The nanobody covers a face of its target where exposed aromatic rings sit beside a glycine-rich strand, edged by loops rich in proline and serine. The target is a secreted protein from Mycobacteriaceae, and the sequence shown may be only one domain of it. All structures and all effects on binding described here were computed, and none was measured.

Target: MALALASPAHAGPPSYGSNGVFNVSTNPRPGWTTASIEPGRYRVDQAPSMFPYQSAPGFWYRCHNFPCSPSYPGNLIASGGAIRDVPTFVDILPSDVAVALHNVTLTVAH

Starting nanobody: QVQLQESGGGLVQAGGSLRLSCAASGSIVSNAPMGWYRQAPGKQREFVAISLRDITDYAGSVKGRFTISRDNAKNTVYLQMNSLEPEDTAVYYCNVNLDFKDYWGQGTQVTVSA

The predicted pose of the binder on its target:
């Protein structure tokens, strides 16, 4: 059976989240257990909460080293978050080491 | 672990002002998001305000009336509440997120009478 019309599933823009610490890599490898994110410009969106208390804006950190957390302030480059009803963006640079995401989804933006 | 203690609640007439304080102890939280939530009777806890480094955000219902601020030297976050309305009546909770975990205070009651 020739299915020349069978296309691969059309993927939307890459997106990352909604929680975790991602290694910044220009050459991520499929099948990693370690999450990776490419450098680039991303739209920040609020992720849905799984907990009854959550309606707060989500937030992110860019880090130049691990651990990527406000408990290690010397590793932080920048931080930001979702603003309610207004899209925000983050630029992840090739020189970044990690990005931490808390209840946000990053979607590649143009 | 982080402990949070709210203060500054009370009874106030509509149009009045209150300032809430939340002191954090047990960890330095200066670069962590800290915020305020509230829960009125019969309702779910709702977001009020958040402070994260240079970024602040507010629930639409309080924007322009409430102001969040921080004093990192005292490990404390504040909520200045002006032009209070009866619908602002709730228990107000302080929150900090540190290392993917939310810490909550015990809450402070704010009651706004008509």
């Amino acid at each position: 059976m020739a299915l020349a019309l069978a296309s691969p599933a059309h993927a939307g823009p890459p997106s990352y989240g909604s929680n975790g610490v991602f290694n910044v890599s220009t050459n991520p490898r499929p099948g990693w257990t370690t999450a990776s994110i490419e450098p680039g410009r991303y739209r920040v969106d609020q992720a849905p909460s799984m907990f009854p208390y959550q309606s707060a804006p989500g937030f992110w950190y860019r880090c130049h080293n691990f651990p990527c957390s406000p408990s290690y302030p010397g590793n932080l480059i920048a931080s930001g978050g979702a603003i309610r009803d207004v899209p925000t963006f983050v630029d992840i640079l090739p020189s970044d080491v990690a990005v931490a995401l808390h209840n946000v989804t990053l979607t590649v933006a143009h | 672990q982080v402990q949070l203690q709210e203060s500054g609640g009370g009874l106030v007439q509509a149009g009045g002002s209150l300032r809430l304080s939340c002191a954090a102890s047990g960890s330095i939280v200066s670069n962590a998001p800290m915020g305020w939530y509230r829960q009125a009777p019969g309702k779910q806890r709702e977001f009020v305000a958040i402070s994260l480094r240079d970024i602040t955000d507010y629930a639409g219902s309080v924007k322009g009336r409430f102001t969040i601020s921080r004093d990192n030297a005292k490990n404390t976050v504040y909520l200045q509440m002006n032009s209070l309305e009866p619908e602002d009546t709730a228990v107000y909770y302080c929150n900090v997120n540190l290392d993917f975990k939310d810490y909550w205070g015990q809450g402070t009651q704010v009651t706004v009478s008509a």

Residues are numbered sequentially along each chain as shown, not by an antibody numbering scheme. Every edit is to the binder, and each variant was compared with the incumbent, the best design so far.

In the starting model, the binder's first loop (CDR1) lay over the target's Leu76, Pro70 and Phe59. The second loop (CDR2) ran from the target's Pro57 and Phe59 along Ser79 and Gly80 to Ile83 and Arg84. The third (CDR3) placed Phe100 against the target's Gly20, Val21, Leu101 and His102, with Asp99 hydrogen-bonded to Ser69 and Ser71. The framework residues Tyr37 and Phe47 added contacts near the target's Ala56 and Pro57.

The first variant was p.Leu52Arg/p.Leu98Ala/p.Phe100Asn. In the incumbent, CDR2 Leu52 rested on the target's Phe59, Ser79 and Gly80, while CDR3 Leu98 covered Pro70 and Phe100 filled the site around Val21 and Leu101. Binding to the target after p.Leu52Arg/p.Leu98Ala/p.Phe100Asn was predicted to be reduced, tentatively, and the incumbent stayed. The model gave no reliable placement for the variant, so its new contacts could not be read. Each edit swapped an apolar side chain for a charged, smaller or polar one, which probably cost apolar contact, but the three effects could not be separated.

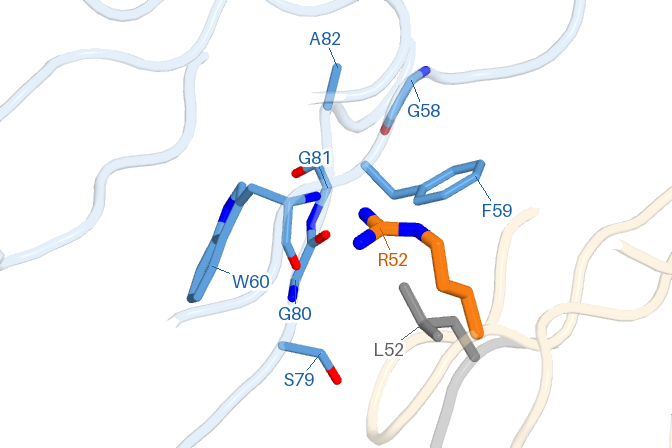
Close-up of p.Leu52Arg laid onto the earlier design's pose, with the old side chain gray, the new one orange and the target's residues, including Phe59, Ser79 and Gly80, blue. Only one of the repeated predictions is pictured each time, with dashes for its possible hydrogen bonds; the discussion ignores those that don't recur across predictions.

The next variant was p.Asp57Tyr/p.Asn97Asp/p.Phe100His. CDR2 Asp57 had touched the target's Ile83 and hydrogen-bonded to the backbone of Arg84. In CDR3, Asn97 lay on the target's Phe59, and Phe100 sat in its site by Leu101 and His102. For p.Asp57Tyr/p.Asn97Asp/p.Phe100His, the predicted outcome was a loss of affinity, and the incumbent was kept. Again the modelled pose was too uncertain to show what the new residues touched. Histidine is a smaller, more polar ring than phenylalanine and may have filled the strand site less well, though the other two edits could equally have mattered.

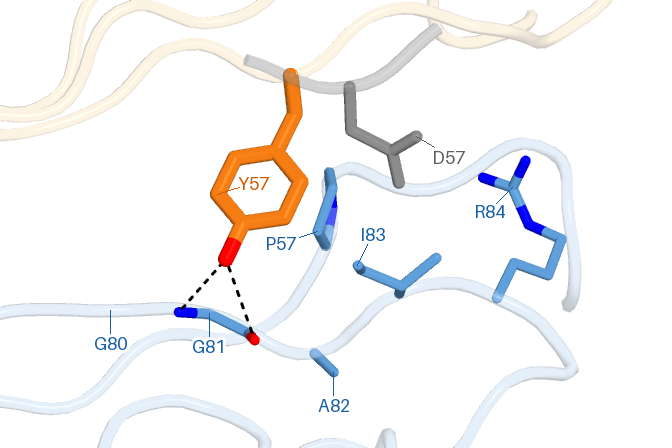
Close-up of p.Asp57Tyr, with the target's Pro57, Ile83 and Arg84 among the residues drawn.

Then came p.Asn31Phe/p.Ile55Tyr/p.Phe100Trp. CDR1 Asn31 had touched the target's Leu76, CDR2 Ile55 had touched only Gly80, and CDR3 Phe100 had lain against Gly20, Val21, Leu101 and His102. After p.Asn31Phe/p.Ile55Tyr/p.Phe100Trp, the binder likely bound tighter by the model's estimate, and the variant became the incumbent. Phe31 now reached the target's Pro73 as well as Leu76. Tyr55 spread over Gly80 to Ile83 and hydrogen-bonded to the backbone of Ala82. Trp100 kept the old contacts, added Asn19, and formed hydrogen bonds to Asn19, His102 and the backbone of Leu101. All three edits brought in a larger aromatic side chain, and the added contact area probably helped, with no way to rank them.

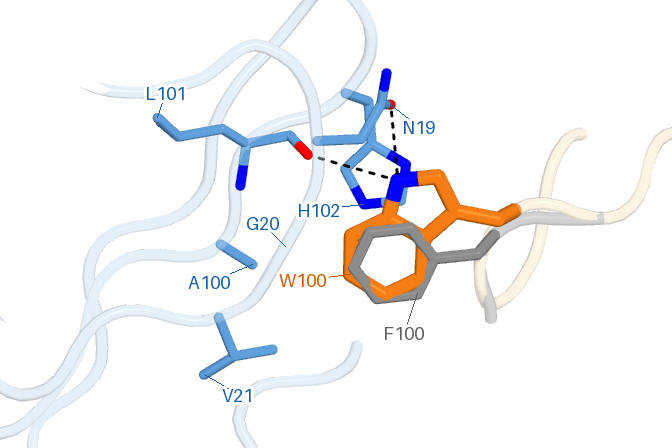
Close-up of p.Phe100Trp, with the target's Asn19, Val21, Leu101 and His102 among the residues drawn.

A single edit, p.Trp100Thr, followed. The incumbent's Trp100 held the broad set of contacts just described, from the target's Asn19 to His102. Binding to the target after p.Trp100Thr was expected to be reduced, tentatively, so the edit was not carried forward. No trustworthy pose emerged for Thr100. Because nothing else changed, the predicted loss belongs to this position, and the likely reason is that threonine is far too small to replace the tryptophan ring.

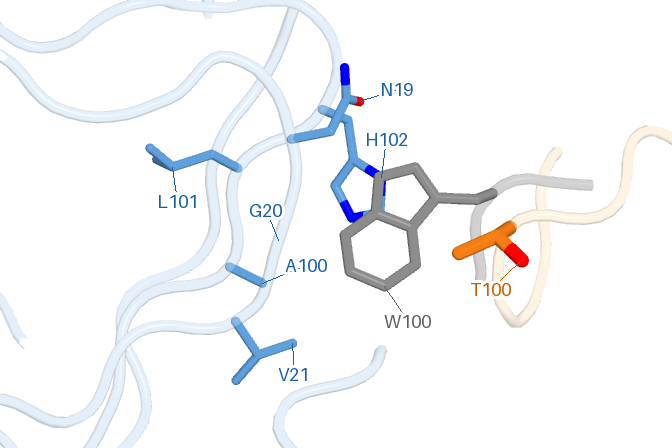
Close-up of p.Trp100Thr, with the target's Asn19, Val21, Leu101 and His102 among the residues drawn.

Next was p.Arg53Met/p.Asp99Asn/p.Trp100Glu. CDR2 Arg53 had hydrogen-bonded to the backbone of the target's Ile77, CDR3 Asp99 had hydrogen-bonded to Ser69, and Trp100 was as before. For p.Arg53Met/p.Asp99Asn/p.Trp100Glu, the predicted outcome was a loss of affinity, and the incumbent stood. Met53 gained contacts with the target's Leu76, Ala78 and Ser79, and Asn99 turned its hydrogen bond to Ser71. Glu100, however, made only slight contact with His102, and the binder's Asn97 lost Phe59. Exchanging a large aromatic ring for a charged chain probably emptied much of the strand site, though the loss cannot be pinned on that edit alone.

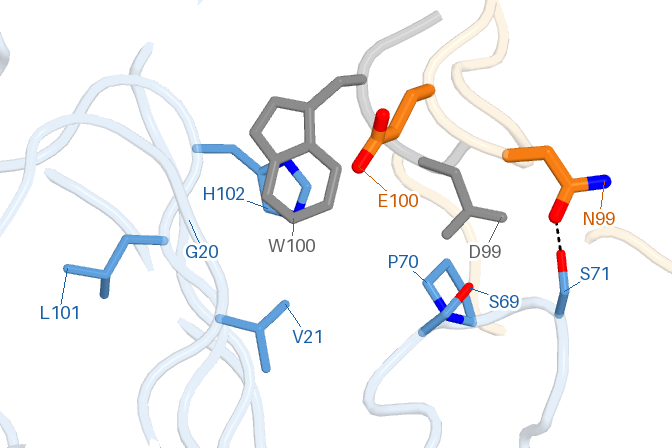
Close-up of p.Trp100Glu and p.Asp99Asn, with the target's Val21, Ser69, Ser71 and His102 among the residues drawn.

The variant after that was p.Ser30Arg/p.Pro33Arg/p.Arg53Gly. CDR1 Ser30 had no lasting contact with the target, Pro33 lay on Phe59, and CDR2 Arg53 hydrogen-bonded to the backbone of Ile77. After p.Ser30Arg/p.Pro33Arg/p.Arg53Gly, the binder was predicted to bind much more tightly, and the variant became the incumbent. Arg30 still had no steady partner on the target, Arg33 stayed on Phe59, and Gly53 did little more than graze Ser79. Elsewhere, the binder's Leu52 gained Tyr61 and Trp100 gained Ala100, while Asp54 lost a hydrogen bond to the backbone of Ser79. A positive charge can sit favorably against an aromatic ring, which may have helped at position 33, but the contacts do not account for so large a gain.

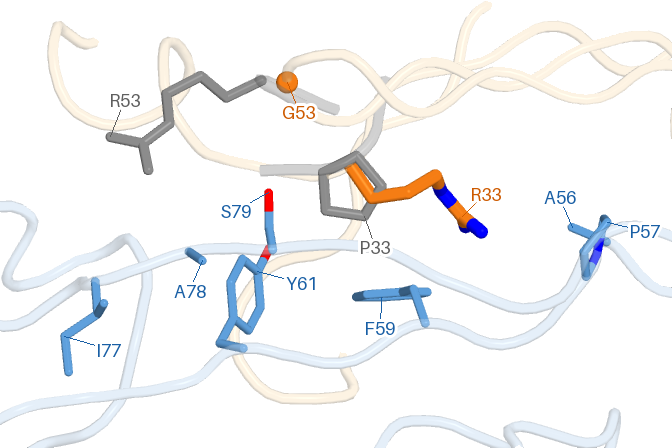
Close-up of p.Pro33Arg and p.Arg53Gly, with the target's Phe59, Tyr61, Ile77 and Ser79 among the residues drawn.

Then p.Thr56Leu/p.Ala59Glu/p.Trp100Thr was built. At the end of CDR2, Thr56 and Ala59 made only marginal contact with the target's Ile83 and Arg84 respectively, while Trp100 spanned Asn19 to Val21 and Ala100 to His102. Binding to the target after p.Thr56Leu/p.Ala59Glu/p.Trp100Thr was predicted to be strongly reduced, and the incumbent held. The model could not place this interface with confidence. Losing the tryptophan's bulk probably contributed, since the same swap alone had also been predicted to weaken binding, but the share of the two CDR2 edits is unknown.

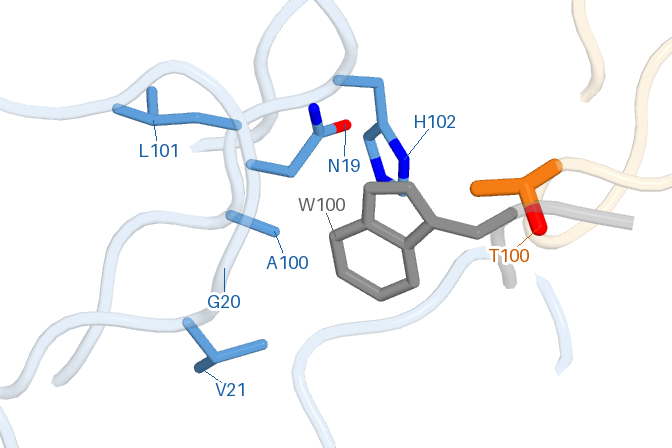
Close-up of p.Trp100Thr in the newer incumbent, with the target's Asn19, Ala100, Leu101 and His102 among the residues drawn.

The next edit was p.Asp99Glu alone. Asp99, in CDR3, hydrogen-bonded to the target's Ser69. For p.Asp99Glu, the predicted outcome was a large loss of affinity, and aspartate was retained. Glu99 kept the hydrogen bond to Ser69. Around it, the binder's Tyr37 gained the target's Ala56 and Ala32 lost Pro70. These small shifts do not explain the size of the effect. Glutamate carries the same charge on a longer chain, so the added length may have been poorly tolerated here.

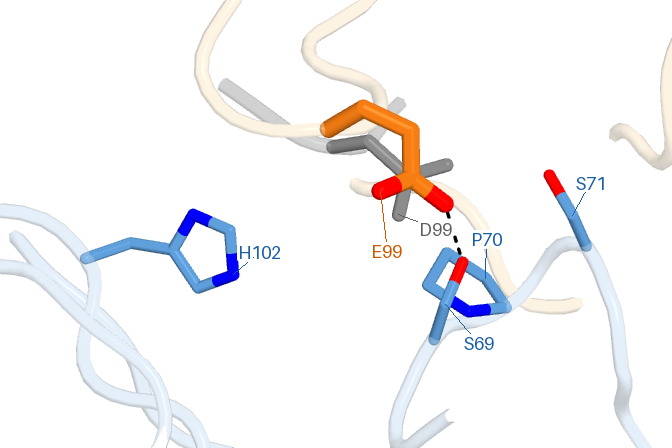
Close-up of p.Asp99Glu, with the target's Ser69, Pro70, Ser71 and His102 drawn.

Another triple variant was p.Ala32Ser/p.Arg33Phe/p.Trp100Phe. In CDR1, Ala32 touched the target's Pro70 and Arg33 lay on Phe59, and in CDR3 Trp100 held its strand site. After p.Ala32Ser/p.Arg33Phe/p.Trp100Phe, the binder likely bound far more loosely, according to the prediction, and none of the edits was kept. No dependable contacts could be read from the model. A phenylalanine side chain cannot form the hydrogen bonds that Trp100 had made, which may be part of the cause, but the CDR1 edits cannot be excluded.

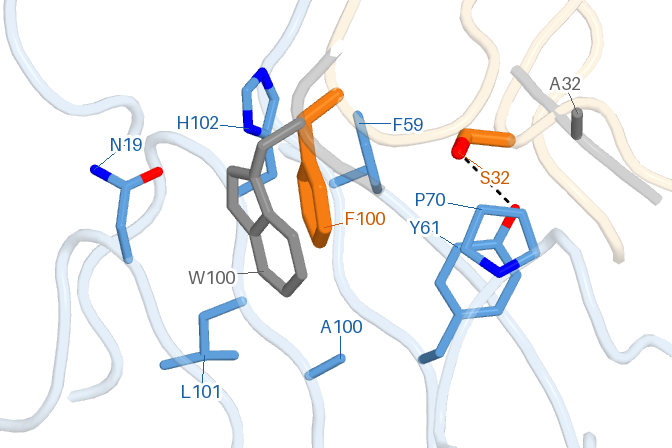
Close-up of p.Trp100Phe and p.Ala32Ser, with the target's Asn19, Pro70, Leu101 and His102 among the residues drawn.

In p.Leu52Arg/p.Tyr55Leu/p.Asn97Leu, two edits fell in CDR2 and one in CDR3. Leu52 had rested on the target's Phe59, Tyr61 and Ser79. Tyr55 had covered Gly80 to Ile83, with hydrogen bonds to the backbones of Gly58 and Ala82, and Asn97 had lain on Phe59. Binding to the target after p.Leu52Arg/p.Tyr55Leu/p.Asn97Leu was computed to be strongly reduced, and the incumbent stayed. Arg52 actually gained hydrogen bonds to Ser79 and to the backbone of Gly80, and Leu97 kept Phe59. Leu55 held no lasting contact, and the binder's Asp57 lost its bond to the backbone of Arg84. Leucine lacks tyrosine's ring and hydroxyl, which probably explains the empty place at position 55, though not necessarily the whole loss.

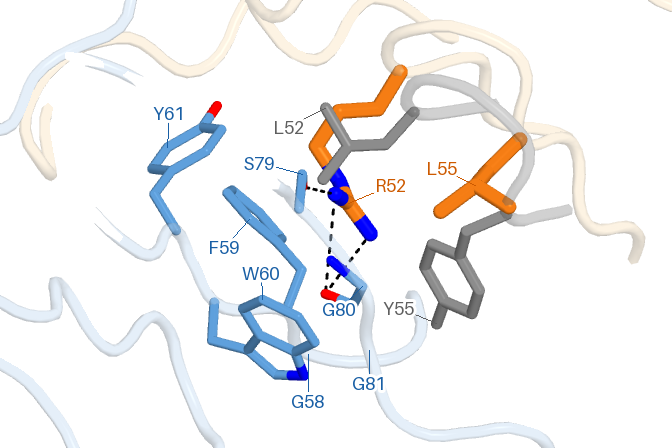
Close-up of p.Leu52Arg and p.Tyr55Leu, with the target's Phe59, Tyr61, Ser79 and Gly80 among the residues drawn.

The same region was edited again in p.Leu52Asp/p.Thr56Ile/p.Asn97Asp. Leu52 lay on the target's Phe59, Tyr61 and Ser79, Thr56 only brushed Ile83, and Asn97 touched Phe59. For p.Leu52Asp/p.Thr56Ile/p.Asn97Asp, the predicted outcome was a large loss of affinity, and the incumbent was unchanged. The interface was not placed reliably enough to list contacts. Two edits put a negative charge where the binder had met Phe59, an apolar ring, and this may have been costly, but the effects came together.

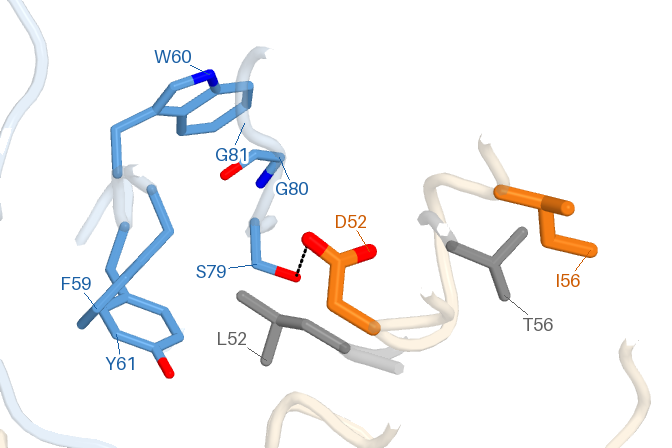
Close-up of p.Leu52Asp and p.Thr56Ile, with the target's Phe59, Tyr61, Ser79 and Gly80 among the residues drawn.

Position 33 was then edited alone, as p.Arg33Met. The incumbent's Arg33 lay on the target's Phe59. After p.Arg33Met, the binder likely bound more loosely, by prediction, and arginine was kept. Met33 still covered Phe59 and even gained a hydrogen bond from its backbone to Tyr61. The binder's Leu52 gained Gly80, but Tyr55 lost Gly81 and Ala82, including its hydrogen bond to the Ala82 backbone. Methionine has similar reach but no charge, so the arginine's charge probably mattered here.

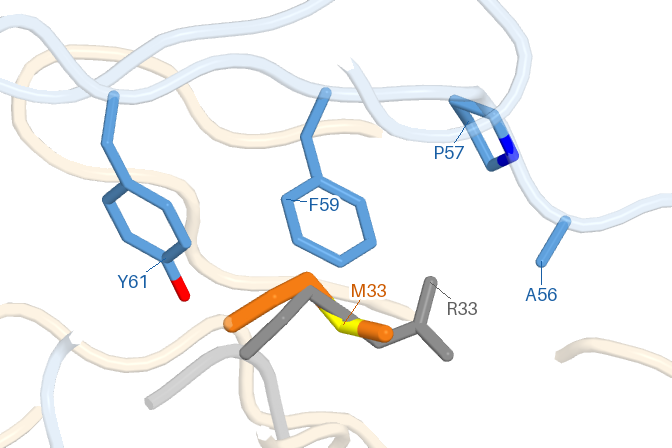
Close-up of p.Arg33Met, with the target's Ala56, Pro57, Phe59 and Tyr61 drawn.

Another single edit was p.Asp57Glu, in CDR2. Asp57 touched the target's Pro57 and Ile83 and hydrogen-bonded to the backbone of Arg84. Binding to the target after p.Asp57Glu was predicted to be improved, tentatively, and Glu57 was carried forward in the new incumbent. It made the same contacts as the aspartate, so the contacts do not explain the gain. The longer chain may simply have suited this edge of the target better.

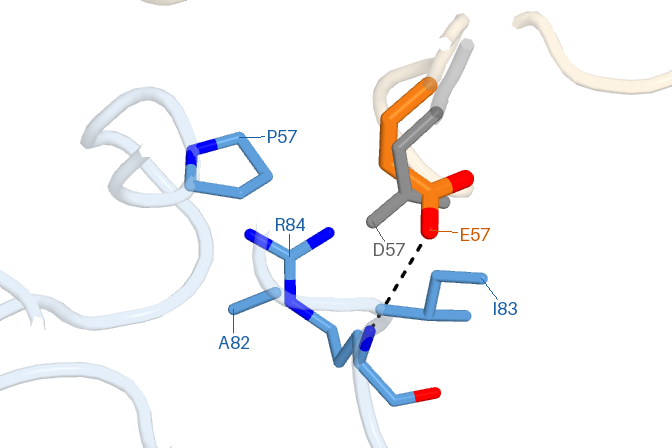
Close-up of p.Asp57Glu, with the target's Pro57, Ala82, Ile83 and Arg84 drawn.

The following variant, p.Tyr55Phe/p.Glu57Asp/p.Asn97Phe, included a return to the earlier aspartate. Tyr55 lay over the target's Gly80, Gly81 and Ala82 and hydrogen-bonded to the Ala82 backbone. Glu57 held Pro57, Ile83 and the backbone of Arg84, and Asn97 touched Phe59. For p.Tyr55Phe/p.Glu57Asp/p.Asn97Phe, the predicted outcome was a large loss of affinity, and the incumbent remained. Phe55 kept its neighbors and added Ile83, and Phe97 added His102. But the hydrogen bonds to the backbones of Ala82 and Arg84 were gone, as was the one between the binder's Trp100 and the target's Asn19. Phenylalanine has no hydroxyl, which accounts for the missing bond at position 55 and perhaps for some of the loss.

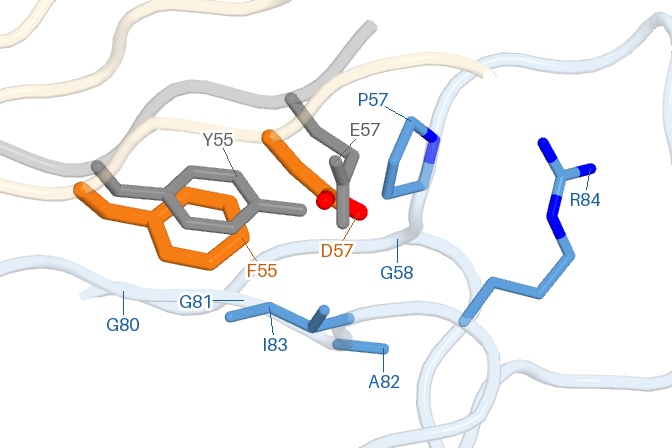
Close-up of p.Tyr55Phe and p.Glu57Asp, with the target's Gly81, Ala82, Ile83 and Arg84 among the residues drawn.

With p.Arg33Pro/p.Glu57Asp/p.Trp100Phe, three positions went back to their starting residues. Arg33 had covered the target's Phe59, with a backbone hydrogen bond to Tyr61, Glu57 had bonded to the backbone of Arg84, and Trp100 had filled the strand site. After p.Arg33Pro/p.Glu57Asp/p.Trp100Phe, the binder was expected to bind much more loosely, and the incumbent was kept. Pro33 still touched Phe59, and Asp57 kept its bond and added a contact with Arg84. Phe100 retained only Val21, Leu101 and His102, with no hydrogen bonds. The smaller, nonpolar ring probably gave up part of that site, but the three effects remain entangled.

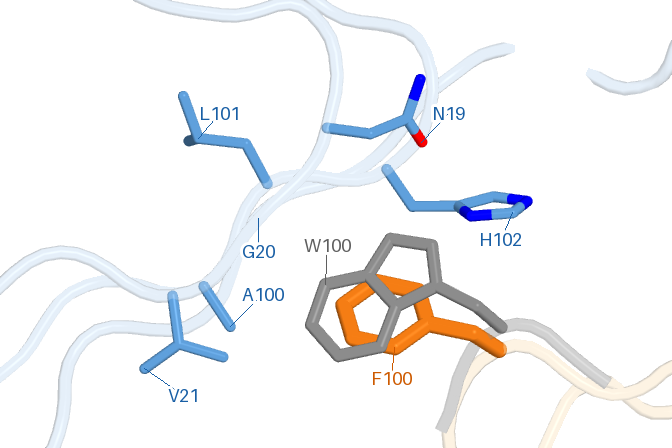
Close-up of p.Trp100Phe from the variant with p.Arg33Pro and p.Glu57Asp, with the target's Asn19, Val21, Leu101 and His102 among the residues drawn.

In p.Phe31Asn/p.Tyr55Thr/p.Trp100Phe, all three aromatic positions were edited. Phe31 had touched the target's Pro70, Pro73 and Leu76 and made a backbone hydrogen bond to Tyr61, while Tyr55 and Trp100 held the sites described above. Binding to the target after p.Phe31Asn/p.Tyr55Thr/p.Trp100Phe was predicted to be reduced, tentatively, and nothing was carried forward. Asn31 kept only Leu76, Thr55 found no stable partner, and Phe100 kept Gly20, Val21 and His102. The binder's Glu57 also lost its bond to the Arg84 backbone. Smaller side chains at all three places probably left less surface covered.

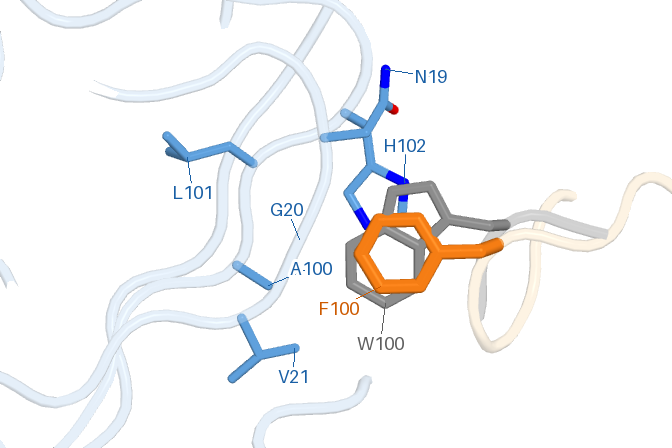
Close-up of p.Trp100Phe from the variant with p.Phe31Asn and p.Tyr55Thr, with the target's Asn19, Gly20, Val21 and His102 among the residues drawn.

CDR2 alone was edited in p.Leu52Phe/p.Glu57Thr/p.Tyr58Lys. Leu52 lay on the target's Phe59, Tyr61 and Ser79, Glu57 was bonded to the backbone of Arg84, and Tyr58 had no steady contact. For p.Leu52Phe/p.Glu57Thr/p.Tyr58Lys, the predicted outcome was a large loss of affinity, and the incumbent stayed. Phe52 exchanged Tyr61 for Gly80 and Gly81, Thr57 kept only Ile83, and Lys58 still touched nothing steadily. The binder's Phe47 also lost a backbone hydrogen bond with the target's Gln54. Threonine is shorter and uncharged, which may be why the Arg84 bond vanished, but the loss cannot be assigned to one edit.

The single edit p.Asp99Phe returned to the CDR3 residue that hydrogen-bonded to the target's Ser69. After p.Asp99Phe, the binder likely bound far more loosely, as modelled, and Asp99 was kept. The pose was too unsure to show where Phe99 went. A phenylalanine side chain cannot replace the hydrogen bond to serine, and its bulk may also have been unwelcome.

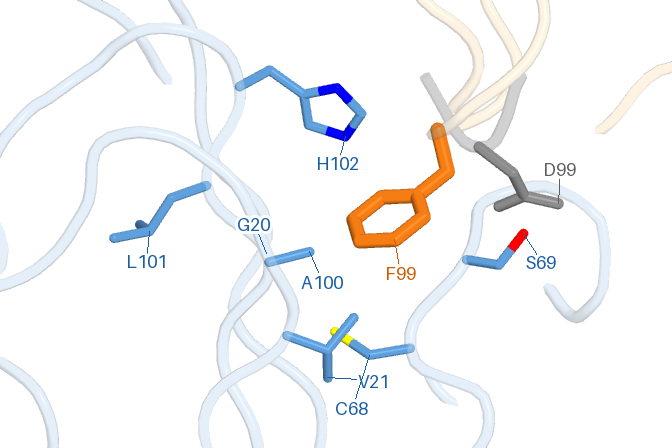
Close-up of p.Asp99Phe laid onto the earlier design's pose, with the target's Val21, Ser69, Leu101 and His102 among the residues drawn.

The best design overall was therefore the incumbent that had gained p.Asp57Glu. It differed from the start by p.Ser30Arg, p.Asn31Phe, p.Pro33Arg, p.Arg53Gly, p.Ile55Tyr, p.Asp57Glu and p.Phe100Trp, and was predicted to bind far better than the starting nanobody.

Final nanobody: QVQLQESGGGLVQAGGSLRLSCAASGSIVRFARMGWYRQAPGKQREFVAISLGDYTEYAGSVKGRFTISRDNAKNTVYLQMNSLEPEDTAVYYCNVNLDWKDYWGQGTQVTVSA

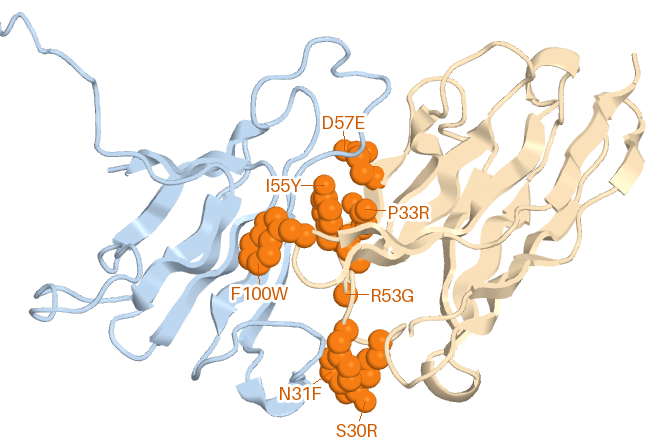
The whole final complex, with the target pale blue, the binder pale orange and the side chains that differ from the start shown as orange spheres.

What this target wanted, as far as the predictions go, was a binder with a few well-placed aromatic side chains and a few exact polar ones. At position 100 they favored tryptophan, which covered the target's Asn19 to Val21 and Ala100 to His102 and added hydrogen bonds. Threonine alone was predicted to be worse, and phenylalanine and glutamate fared worse in company with other edits. At position 99 they favored aspartate facing Ser69. Glutamate and phenylalanine each brought a large predicted loss on their own, so neither extra length nor lost polarity seemed welcome.

At position 33, arginine over the target's Phe59 was favored over methionine in a direct comparison. At position 57, glutamate was favored over aspartate, also directly, near Ile83 and the backbone of Arg84. Tyrosine at 55, over the glycine strand and Ala82, and phenylalanine at 31, near Pro70, Pro73 and Leu76, arrived together with Trp100, so their separate worth is less certain. Replacing Tyr55 with leucine, phenylalanine or threonine always coincided with a predicted loss, but never as the only edit.

Leu52 and Asn97, both against Phe59, are best left alone on present evidence: every variant that changed them was predicted to be worse, though always with other edits. The same caution covers Ala32 and Leu98 at Pro70, each changed only once. Phe47 and Ile50, which rest on the target's Pro57, were never varied. Arg30 and Gly53 came in with Arg33 and touch the target little or not at all, so their value is open. The predictions advise against shrinking Trp100 or altering Asp99, and they suggest caution with charge against Phe59: Arg33 fitted there, while acidic residues at 52 and 97 coincided with losses.